# Nanobody substitutions against a clan AA aspartic protease

Target, a clan AA aspartic protease: MGHTIVDIEISDMNGKHSEKVKALVDTGATLTTLPKQLADKLGIEPIRTEYVRTGAGIVKLDRGRAYIKLCGKEDAFSVWISDFIDKVLLGVVVLQSLGFEVDPTTEKLKPVPLLLY

Starting nanobody, numbered sequentially along the chain: QVQLQESGGGLVAAGGSLRLSCAASGNISSFPLMGWYRQAPGKERELVASISRDGVPDYADSVKGRFTISRDNAKNTVYLAMASLKPEDTAVYYCAAAKRLNFGGGLGSASAYQYWGQGTQVTVSS

The predicted pose of the binder on its target:
């Protein structure tokens, strides 16, 4: 299994708090997942709690929203929040929505065209 | 950092029962997930059951209704109660723990677990 680490910027939905962080790309994760400490620092509040089946088992995660900027591209995303991670896990929705995929040969992100149809 | 030790394996006739135990050297309430994997000769290690910190189990389809995972935080122990055993359950059973969550990149559930025991053999005779 490869390790792809990227620089991102995460902001709360009101734009009051922002942090530049290194994130581990996790293509097994649908949504990007934030450490609870980071979410608290940014004022990103949980909207609800849900159960999520992962490759390791079923876990309970909080759901929130955040702006995420990656390689000059930015949008608002639903995120998971967990007190069992210490790095941001960058999920598939962010990669696909912003037009990136992991290059398995180099273990780096590469741009891909967005499909309009 | 944490050590896991399985016990309770052995030889059992088809239709029989066994209870596996996994003793941890650390406080298991600090792990978001504990799990049991198994590996038969010539096969890939496969997830059998997992249990979250708050007690939510998940089972492989092949063992649903026959196996029960549980945890006893006071004893720092995770259990796998196996009933209605079949010859295809023959494998080395491994206890595993995830100290931090990751989602395994979508490629392999075993990579989500950082700590592994040495394994205990379960053999189900026909």
């Amino acid at each position: 299994m490869g390790h792809t680490i990227v620089d991102i910027e995460i902001s709360d939905m009101n734009g009051k708090h922002s942090e530049k962080v290194k994130a581990l790309v996790d293509t097994g994760a649908t949504l990007t997942t934030l450490p609870k400490q980071l979410a608290d620092k940014l004022g990103i509040e949980p909207i609800r709690t849900e159960y999520v089946r992962t490759g390791a088992g079923i876990v309970k995660l909080d759901r929130g929203r955040a702006y995420i900027k990656l390689c000059g591209k930015e949008d608002a995303f639903s995120v998971w929040i967990s007190d069992f991670i210490d790095k941001v896990l960058l999920g598939v929705v962010v990669l696909q929505s912003l037009g990136f995929e992991v290059d398995p040969t180099t273990e780096k992100l590469k741009p891909v065209p967005l499909l309009l149809y | 950092q944490v050590q896991l030790q399985e016990s309770g394996g052995g030889l059992v006739a088809a239709g029989g029962s066994l209870r596996l135990s996994c003793a941890a050297s650390g406080n298991i309430s600090s792990f978001p997930l504990m799990g049991w994997y198994r590996q038969a000769p010539g096969k890939e290690r496969e997830l059998v059951a997992s249990i979250s910190r708050d007690g939510v189990p998940d089972y492989a389809d092949s063992v649903k209704g026959r196996f029960t995972i549980s945890r006893d935080n006071a004893k720092n122990t995770v259990y796998l109660a196996m009933a209605s055993l079949k010859p295809e359950d023959t494998a080395v059973y491994y206890c595993a723990a995830a100290k931090r969550l990751n989602f395994g990149g979508g490629l392999g559930s075993a990579s989500a677990y950082q700590y592994w025991g040495q394994g205990t053999q379960v053999t189900v005779s026909s």

All structures and binding outcomes described here were predicted by computation, not measured.

## L33Q/S50T/D54F/S111W

The L33Q/S50T/D54F/S111W mutant was predicted to weaken binding greatly relative to the starting design. In the original binder, Leu33 of CDR1 had rested against the target's Ala56, Gly57 and Val59, with Ser50 of CDR2 just reaching the same stretch. Binder Asp54 had formed a salt bridge with target Lys60, while Ser111 had no lasting contact. The mutant could not be placed reliably. Losing both a nonpolar contact and a charge pair may have contributed, but no single substitution could be blamed.

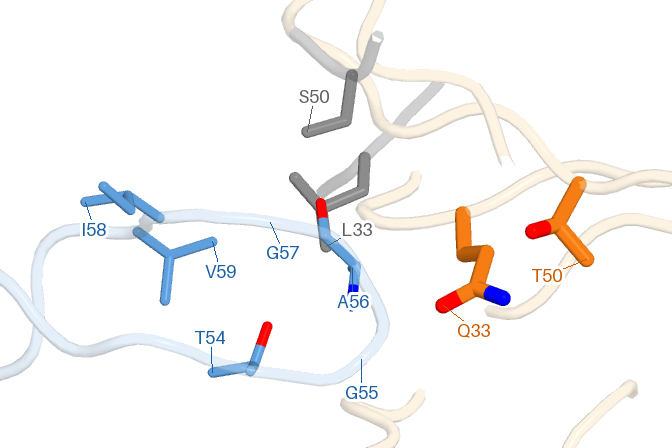
L33Q and S50T beside target residues Thr54 to Val59, with old side chains in gray, new ones in orange and the target in blue. These views use one predicted model apiece and draw its polar contacts as dashes; the description keeps to bonds found in a majority of the models.

## S111G

S111G was predicted to leave binding about the same. Neither serine nor glycine at this CDR3 position engaged the target steadily, so the hydroxyl appeared dispensable. The starting design remained the current lead.

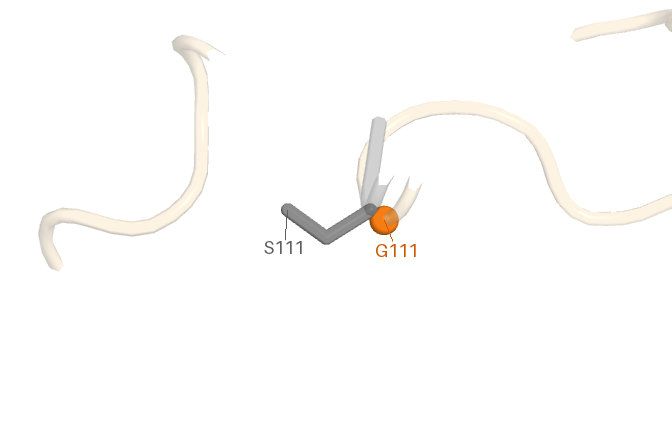
S111G, with the old binder laid onto the new pose and no target residue close enough to draw.

## N102L

No appreciable change in binding was predicted for N102L, and it was not kept. In CDR3, Asn102 had grazed the target's Asp26 and Leu89, whereas leucine settled against Leu89. That nonpolar gain may have been offset elsewhere, since binder Leu101 lost its packing with target Phe84, and binder Ala112 with target Ala56.

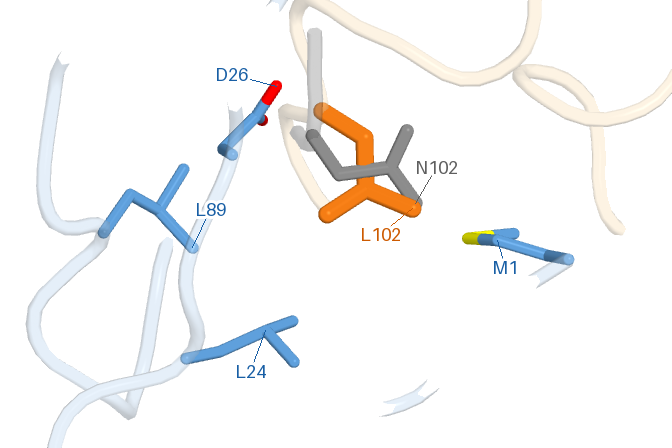
N102L near the target's Met1, Leu24, Asp26 and Leu89.

## L33F/N102S/L107I/A112N

Together, L33F/N102S/L107I/A112N were predicted to boost binding, and this mutant became the current lead. Phe33 kept the leucine's contacts with target Ala56, Gly57 and Val59 and extended them to Ile58. A flat ring plausibly suited this stretch, where small side chains leave the backbone accessible. In CDR3, Asn112 preserved the alanine's contact with target Ala56 and added packing and a hydrogen bond to the backbone of Gly55. Ser102 and Ile107 made only glancing contacts.

Nearby, binder Ser52 gained contact with target Val59, and binder Leu101 exchanged its packing against Val59 and Phe84 for Leu61. Phe33 and Asn112 offered the clearest chemical explanations, although neither substitution was tested alone.

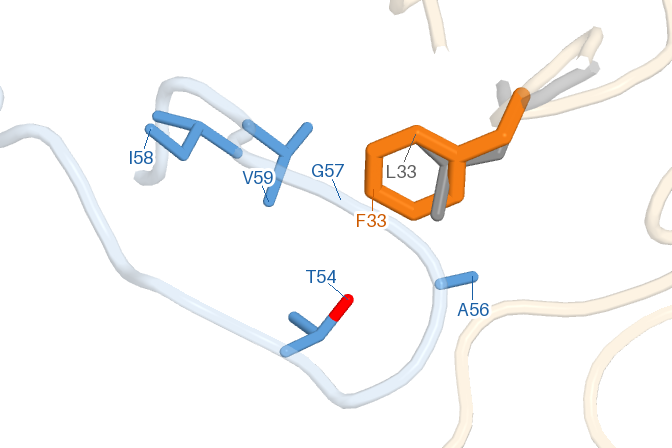
L33F against the target's Thr54, Ala56, Gly57, Ile58 and Val59.

## S52F

S52F was predicted to diminish binding and was set aside. The CDR2 serine had contacted target Val59, and phenylalanine reached Lys60 and Phe84 as well. Binder Asp54 also gained a hydrogen bond to target Tyr51, but binder Leu101 lost its hold on Leu61. The larger ring may have disturbed the neighboring fit by more than its own contacts were worth.

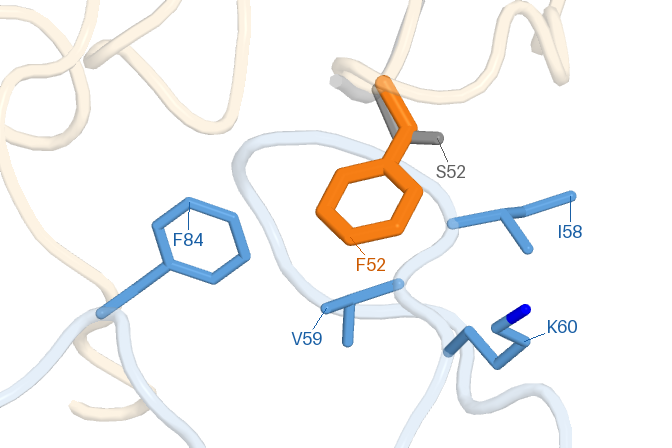
S52F near the target's Ile58, Val59, Lys60 and Phe84.

## S29Y/P32Y/F33Y/G105H

A large loss of binding was predicted for S29Y/P32Y/F33Y/G105H, so the current lead stood. Binder Pro32 had leaned on target Phe84 and Phe33 had covered Ala56 to Val59, while Ser29 and Gly105 had only brushed Phe84 and Gly55, respectively. No dependable arrangement emerged for the mutant. Three tyrosines may have crowded CDR1, but their effects could not be separated from each other or from that of the CDR3 histidine.

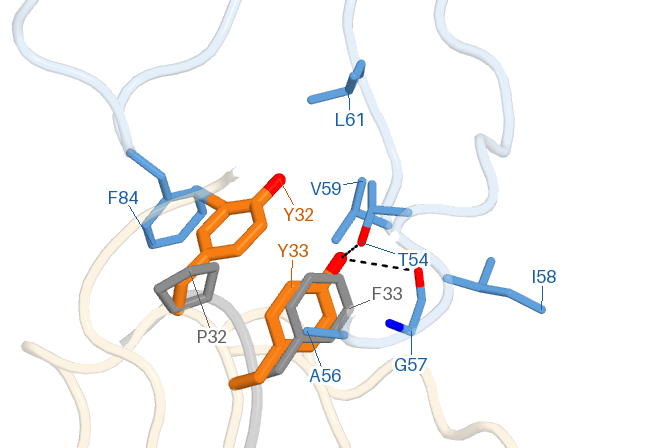
F33Y and P32Y near the target's Thr54, Ala56 to Val59, Leu61 and Phe84.

## P32I

With P32I, predicted binding was essentially unchanged. Isoleucine retained the proline's contact with target Phe84 and added Val59, while binder Phe103 picked up target Val52. Either nonpolar side chain seemed adequate here, and the current lead kept its proline.

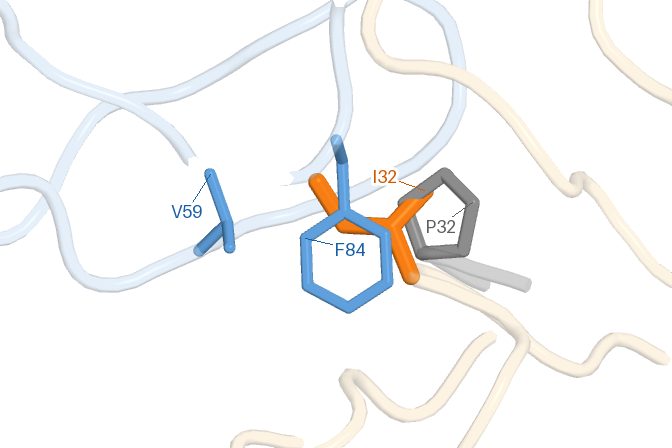
P32I beside the target's Val59 and Phe84.

## F33I/R53V/D54Y/V56K

The F33I/R53V/D54Y/V56K mutant was predicted to weaken binding sharply and was discarded. Ile33 no longer reached target Ile58. In CDR2, Val53 still met target Phe84 but lacked the arginine's salt bridge with Asp83. Tyr54 lay against target Lys60, which the aspartate now only skimmed in the current lead, and Lys56 kept the valine's contacts with Tyr51 and Ile58.

Binder Leu101 gained packing, but binder Ser50 lost its hydrogen bond to the backbone of target Ala56. Poorer coverage of this stretch, or a positive charge placed near target Lys60, might have been responsible.

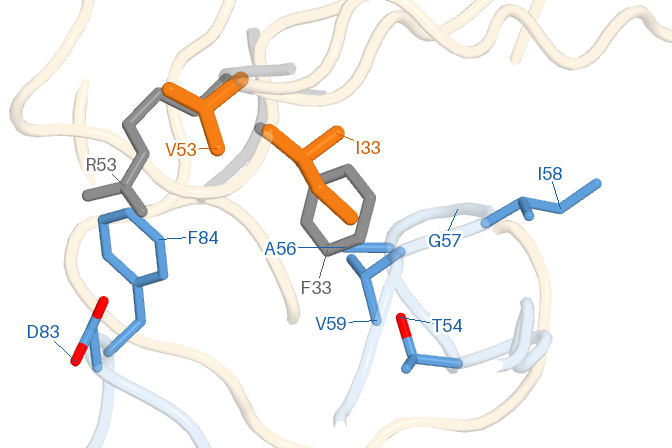
F33I and R53V near the target's Thr54, Ala56 to Val59, Asp83 and Phe84.

## G104R

G104R was predicted to have little effect on binding and was not adopted. In CDR3, the backbone of Gly104 had formed a hydrogen bond with target Asp26. Arginine instead lay against target Met1, with no salt bridge to the aspartate, apparently trading one interaction for another of similar value.

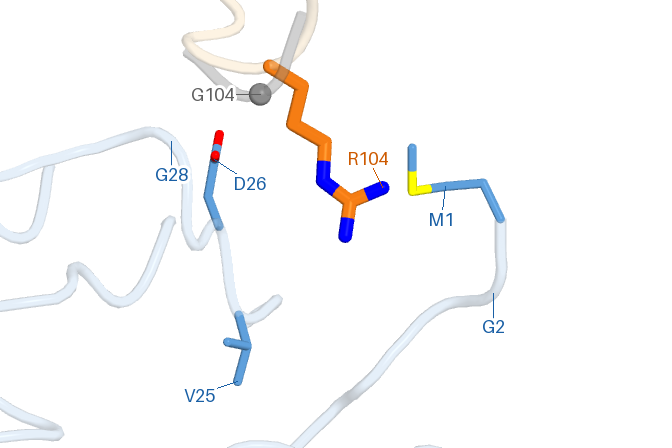
G104R near the target's Met1, Gly2, Val25, Asp26 and Gly28.

## P32Y/R53K/V56I/P57A

Binding was predicted to diminish with P32Y/R53K/V56I/P57A, leaving the current lead in place. Tyr32 kept the contact with target Phe84, added Val59 and formed a hydrogen bond to the backbone of Lys60. Lys53 stayed against target Phe84 without the bridge to Asp83, Ile56 reproduced the valine's contacts, and Ala57 came only faintly within reach of Ile58.

Binder Ser52 lost target Val59, and binder Leu101 moved from Leu61 to Val59. As with S52F, added bulk near target Val59 coincided with that leucine's displacement, though here the cause was not isolated.

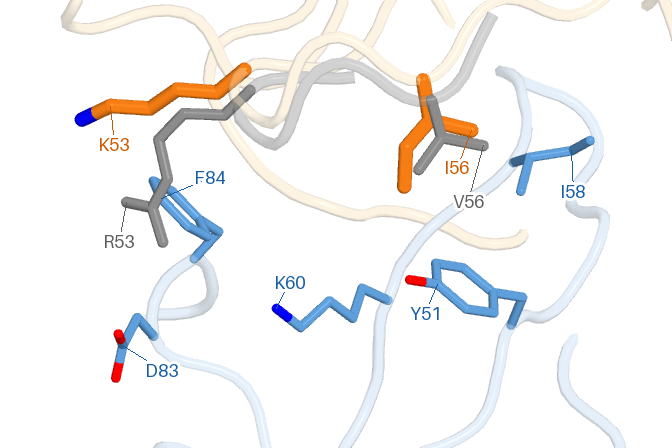
V56I and R53K near the target's Tyr51, Ile58, Lys60, Asp83 and Phe84.

## R53S

R53S was predicted to strengthen binding and was carried forward in the current lead. Serine gave up the salt bridge with target Asp83 but stayed in contact with Phe84, and binder Leu101 regained its own packing against that ring. Removing the long arginine may have let the binder close around Phe84 more comfortably. Exposed salt bridges often contribute little, so losing this one was a doubtful explanation for the earlier results with valine and lysine, both of which came with other substitutions.

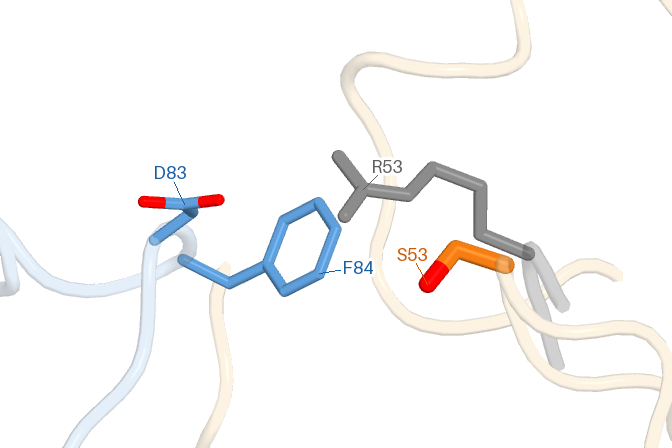
R53S beside the target's Asp83 and Phe84.

## S30G/F31R/S50V/D58I

The S30G/F31R/S50V/D58I mutant was predicted to diminish binding severely and was not retained. Binder Ser30 and Phe31 had been marginal neighbors of target Phe84. In CDR2, however, Ser50 had formed a hydrogen bond to the backbone of target Ala56, and Asp58 had paired with target Arg53 while resting on Ile58. Valine and isoleucine side chains could supply neither polar interaction. This was a plausible cause, but the mutant's position on the target was too uncertain to show it.

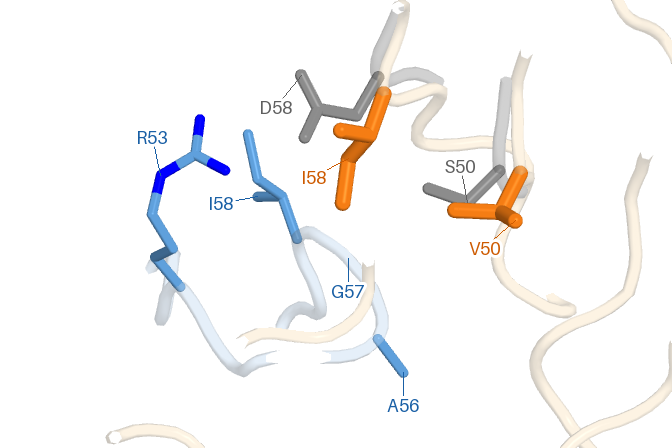
D58I and S50V near the target's Arg53, Ala56, Gly57 and Ile58, with the mutant laid onto the earlier design's pose.

## F103W

F103W was predicted to weaken binding, so phenylalanine stayed. This CDR3 residue had filled a pocket lined by the target's Gly28, Ala29, Thr54, Leu61, Trp80 and Leu89, and had also contacted Asp26. Tryptophan kept the pocket contacts and reached target Thr33 and Val52, but the backbone hydrogen bonds from binder residues 103 and 104 to Asp26 disappeared. The bigger ring probably fitted only by shifting the loop away from that anchor.

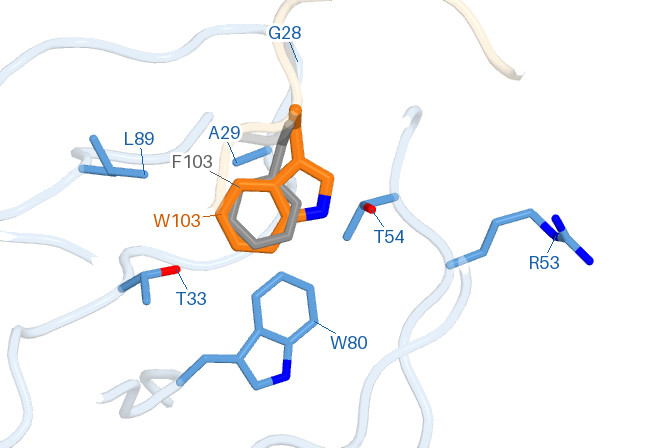
F103W among the target's Gly28, Ala29, Thr33, Arg53, Thr54, Trp80 and Leu89.

## G106Y

Predicted binding held roughly steady with G106Y, which was not kept. Like glycine, tyrosine at this CDR3 position merely grazed target Gly55, and its ring found no surface to bury.

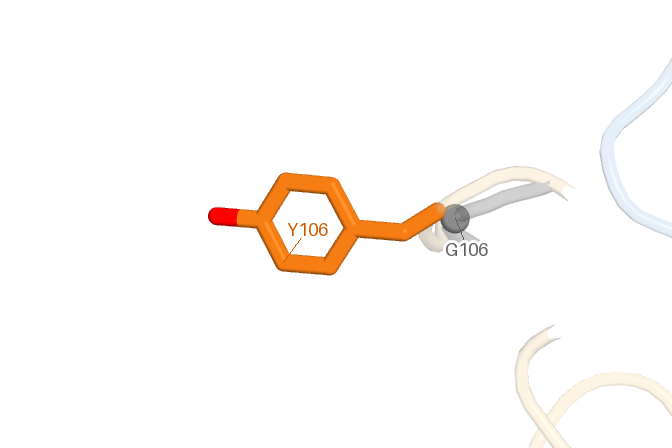
G106Y, with no target residue close enough to draw.

## S30Y

S30Y was likewise predicted to neither boost nor diminish binding, and the current lead was unchanged. Serine and tyrosine both remained at the fringe of target Phe84. Simply placing one aromatic residue near another did not produce close packing.

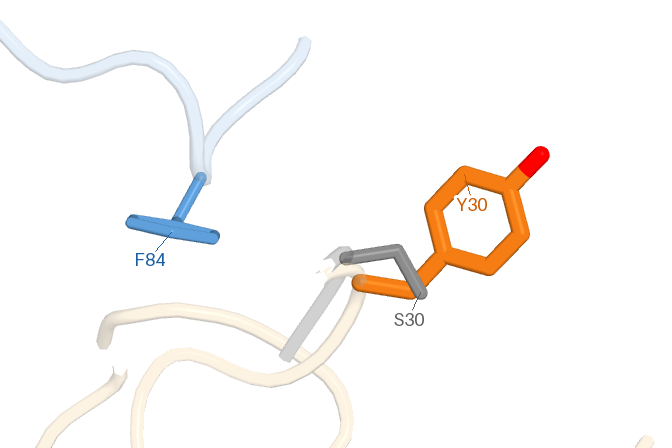
S30Y near the target's Phe84.

## F33D

F33D was predicted to weaken binding drastically and was rejected. Aspartate stayed against target Ala56 and Gly57 but lost the phenylalanine's contacts with Ile58 and Val59. Binder Ser50 lost its hydrogen bond, and binder Ser52 and Val56 lost packing against target Val59 and Lys60, respectively. New hydrogen bonds from binder Ser52 and Asp54 to the target backbone did not compensate. The likely cost was a short, charged group on a nonpolar surface, and this single substitution showed directly that position 33 mattered.

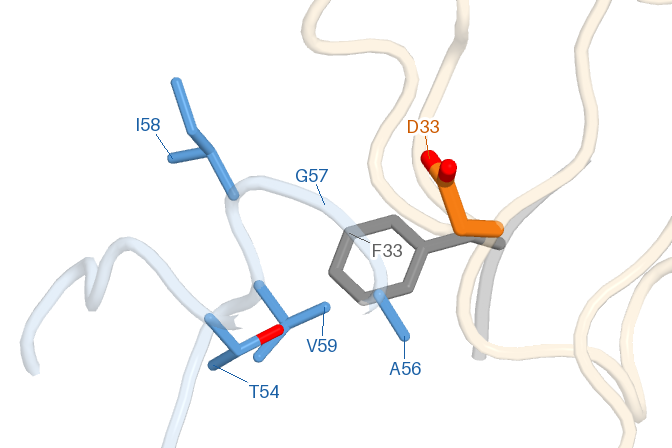
F33D against the target's Thr54, Ala56, Gly57, Ile58 and Val59.

## L101W

For L101W, binding was predicted to diminish steeply, and the leucine was retained. In CDR3, Leu101 had nestled among target Leu61, Phe84 and Ile85 and formed a backbone-to-backbone hydrogen bond with Phe84. Tryptophan spread to target Thr33, Thr54, Val59 and Ser82 but lost both interactions with Phe84. Binder Phe103 also lost contact with target Leu61, suggesting that the indole was too large for the space the two binder residues shared.

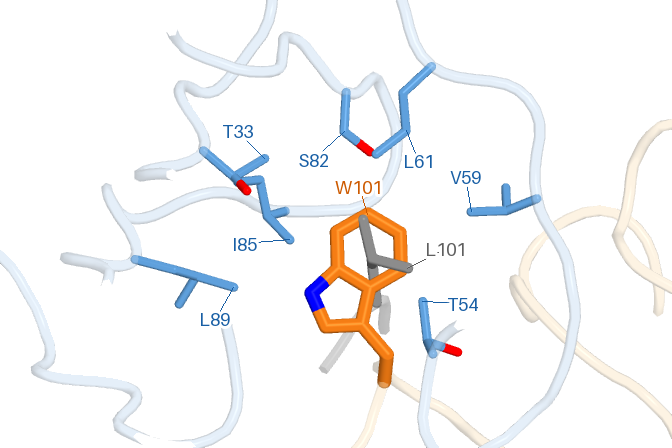
L101W among the target's Thr33, Thr54, Val59, Leu61, Ser82, Ile85 and Leu89.

## S102Q

S102Q was predicted to make little difference to binding and was not adopted. Serine had brushed target Asp26 and Thr54, and glutamine added only faint contacts with Met1 and Leu89, while binder Phe103 lost Leu61. Together with N102L, this suggested a tolerant position.

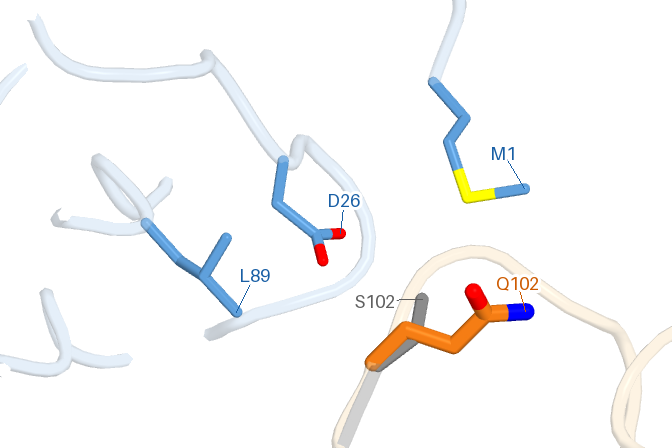
S102Q near the target's Met1, Asp26 and Leu89.

## L33F/R53S/N102S/L107I/A112N

The best design overall combined L33F/R53S/N102S/L107I/A112N. It was predicted to strengthen binding greatly over the starting nanobody, with moderate confidence in the modelled interface.

Final sequence: QVQLQESGGGLVAAGGSLRLSCAASGNISSFPFMGWYRQAPGKERELVASISSDGVPDYADSVKGRFTISRDNAKNTVYLAMASLKPEDTAVYYCAAAKRLSFGGGIGSASNYQYWGQGTQVTVSS

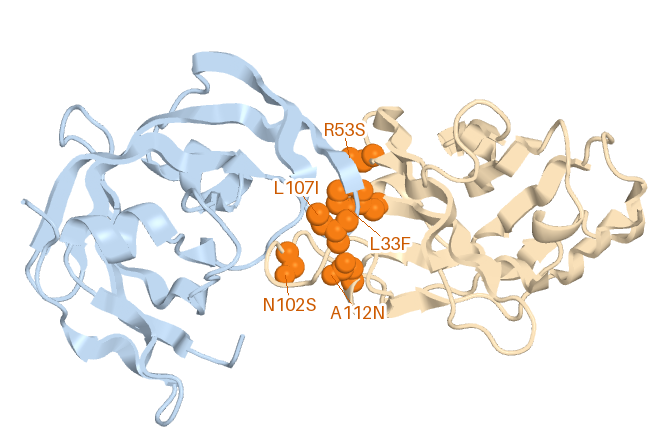
The whole final complex, with the target in pale blue, the binder in pale orange and side chains that differ from the start as orange spheres.

The predictions favored closely fitted nonpolar side chains at three binder positions: phenylalanine at 33 across target Ala56 to Val59, leucine at 101 among Leu61, Phe84 and Ile85, and phenylalanine at 103 in the pocket containing Trp80 and Leu89. Around target Val59 and Phe84, they favored small serines at binder positions 52 and 53, and accepted proline or isoleucine at 32. Binder Val56 added nonpolar contact with target Tyr51, Ile58 and Lys60.

Polar interactions framed this core in the model, although most were not tested individually. The binder's backbone at 101 bonded to target Phe84, at 103 and 104 to Asp26, and at 108 to Gly55. Binder Ser50, Asn112 and Tyr113 bonded to the target backbone at Gly55 or Ala56, and binder Asp58 paired with target Arg53.

The predictions argued against aspartate at binder position 33, phenylalanine at 52 and tryptophan at 101 or 103, and showed no benefit from the single substitutions at 30, 102, 104, 106 and 111. Above all, they favored side chains that filled their sites without displacing neighboring contacts or backbone hydrogen bonds.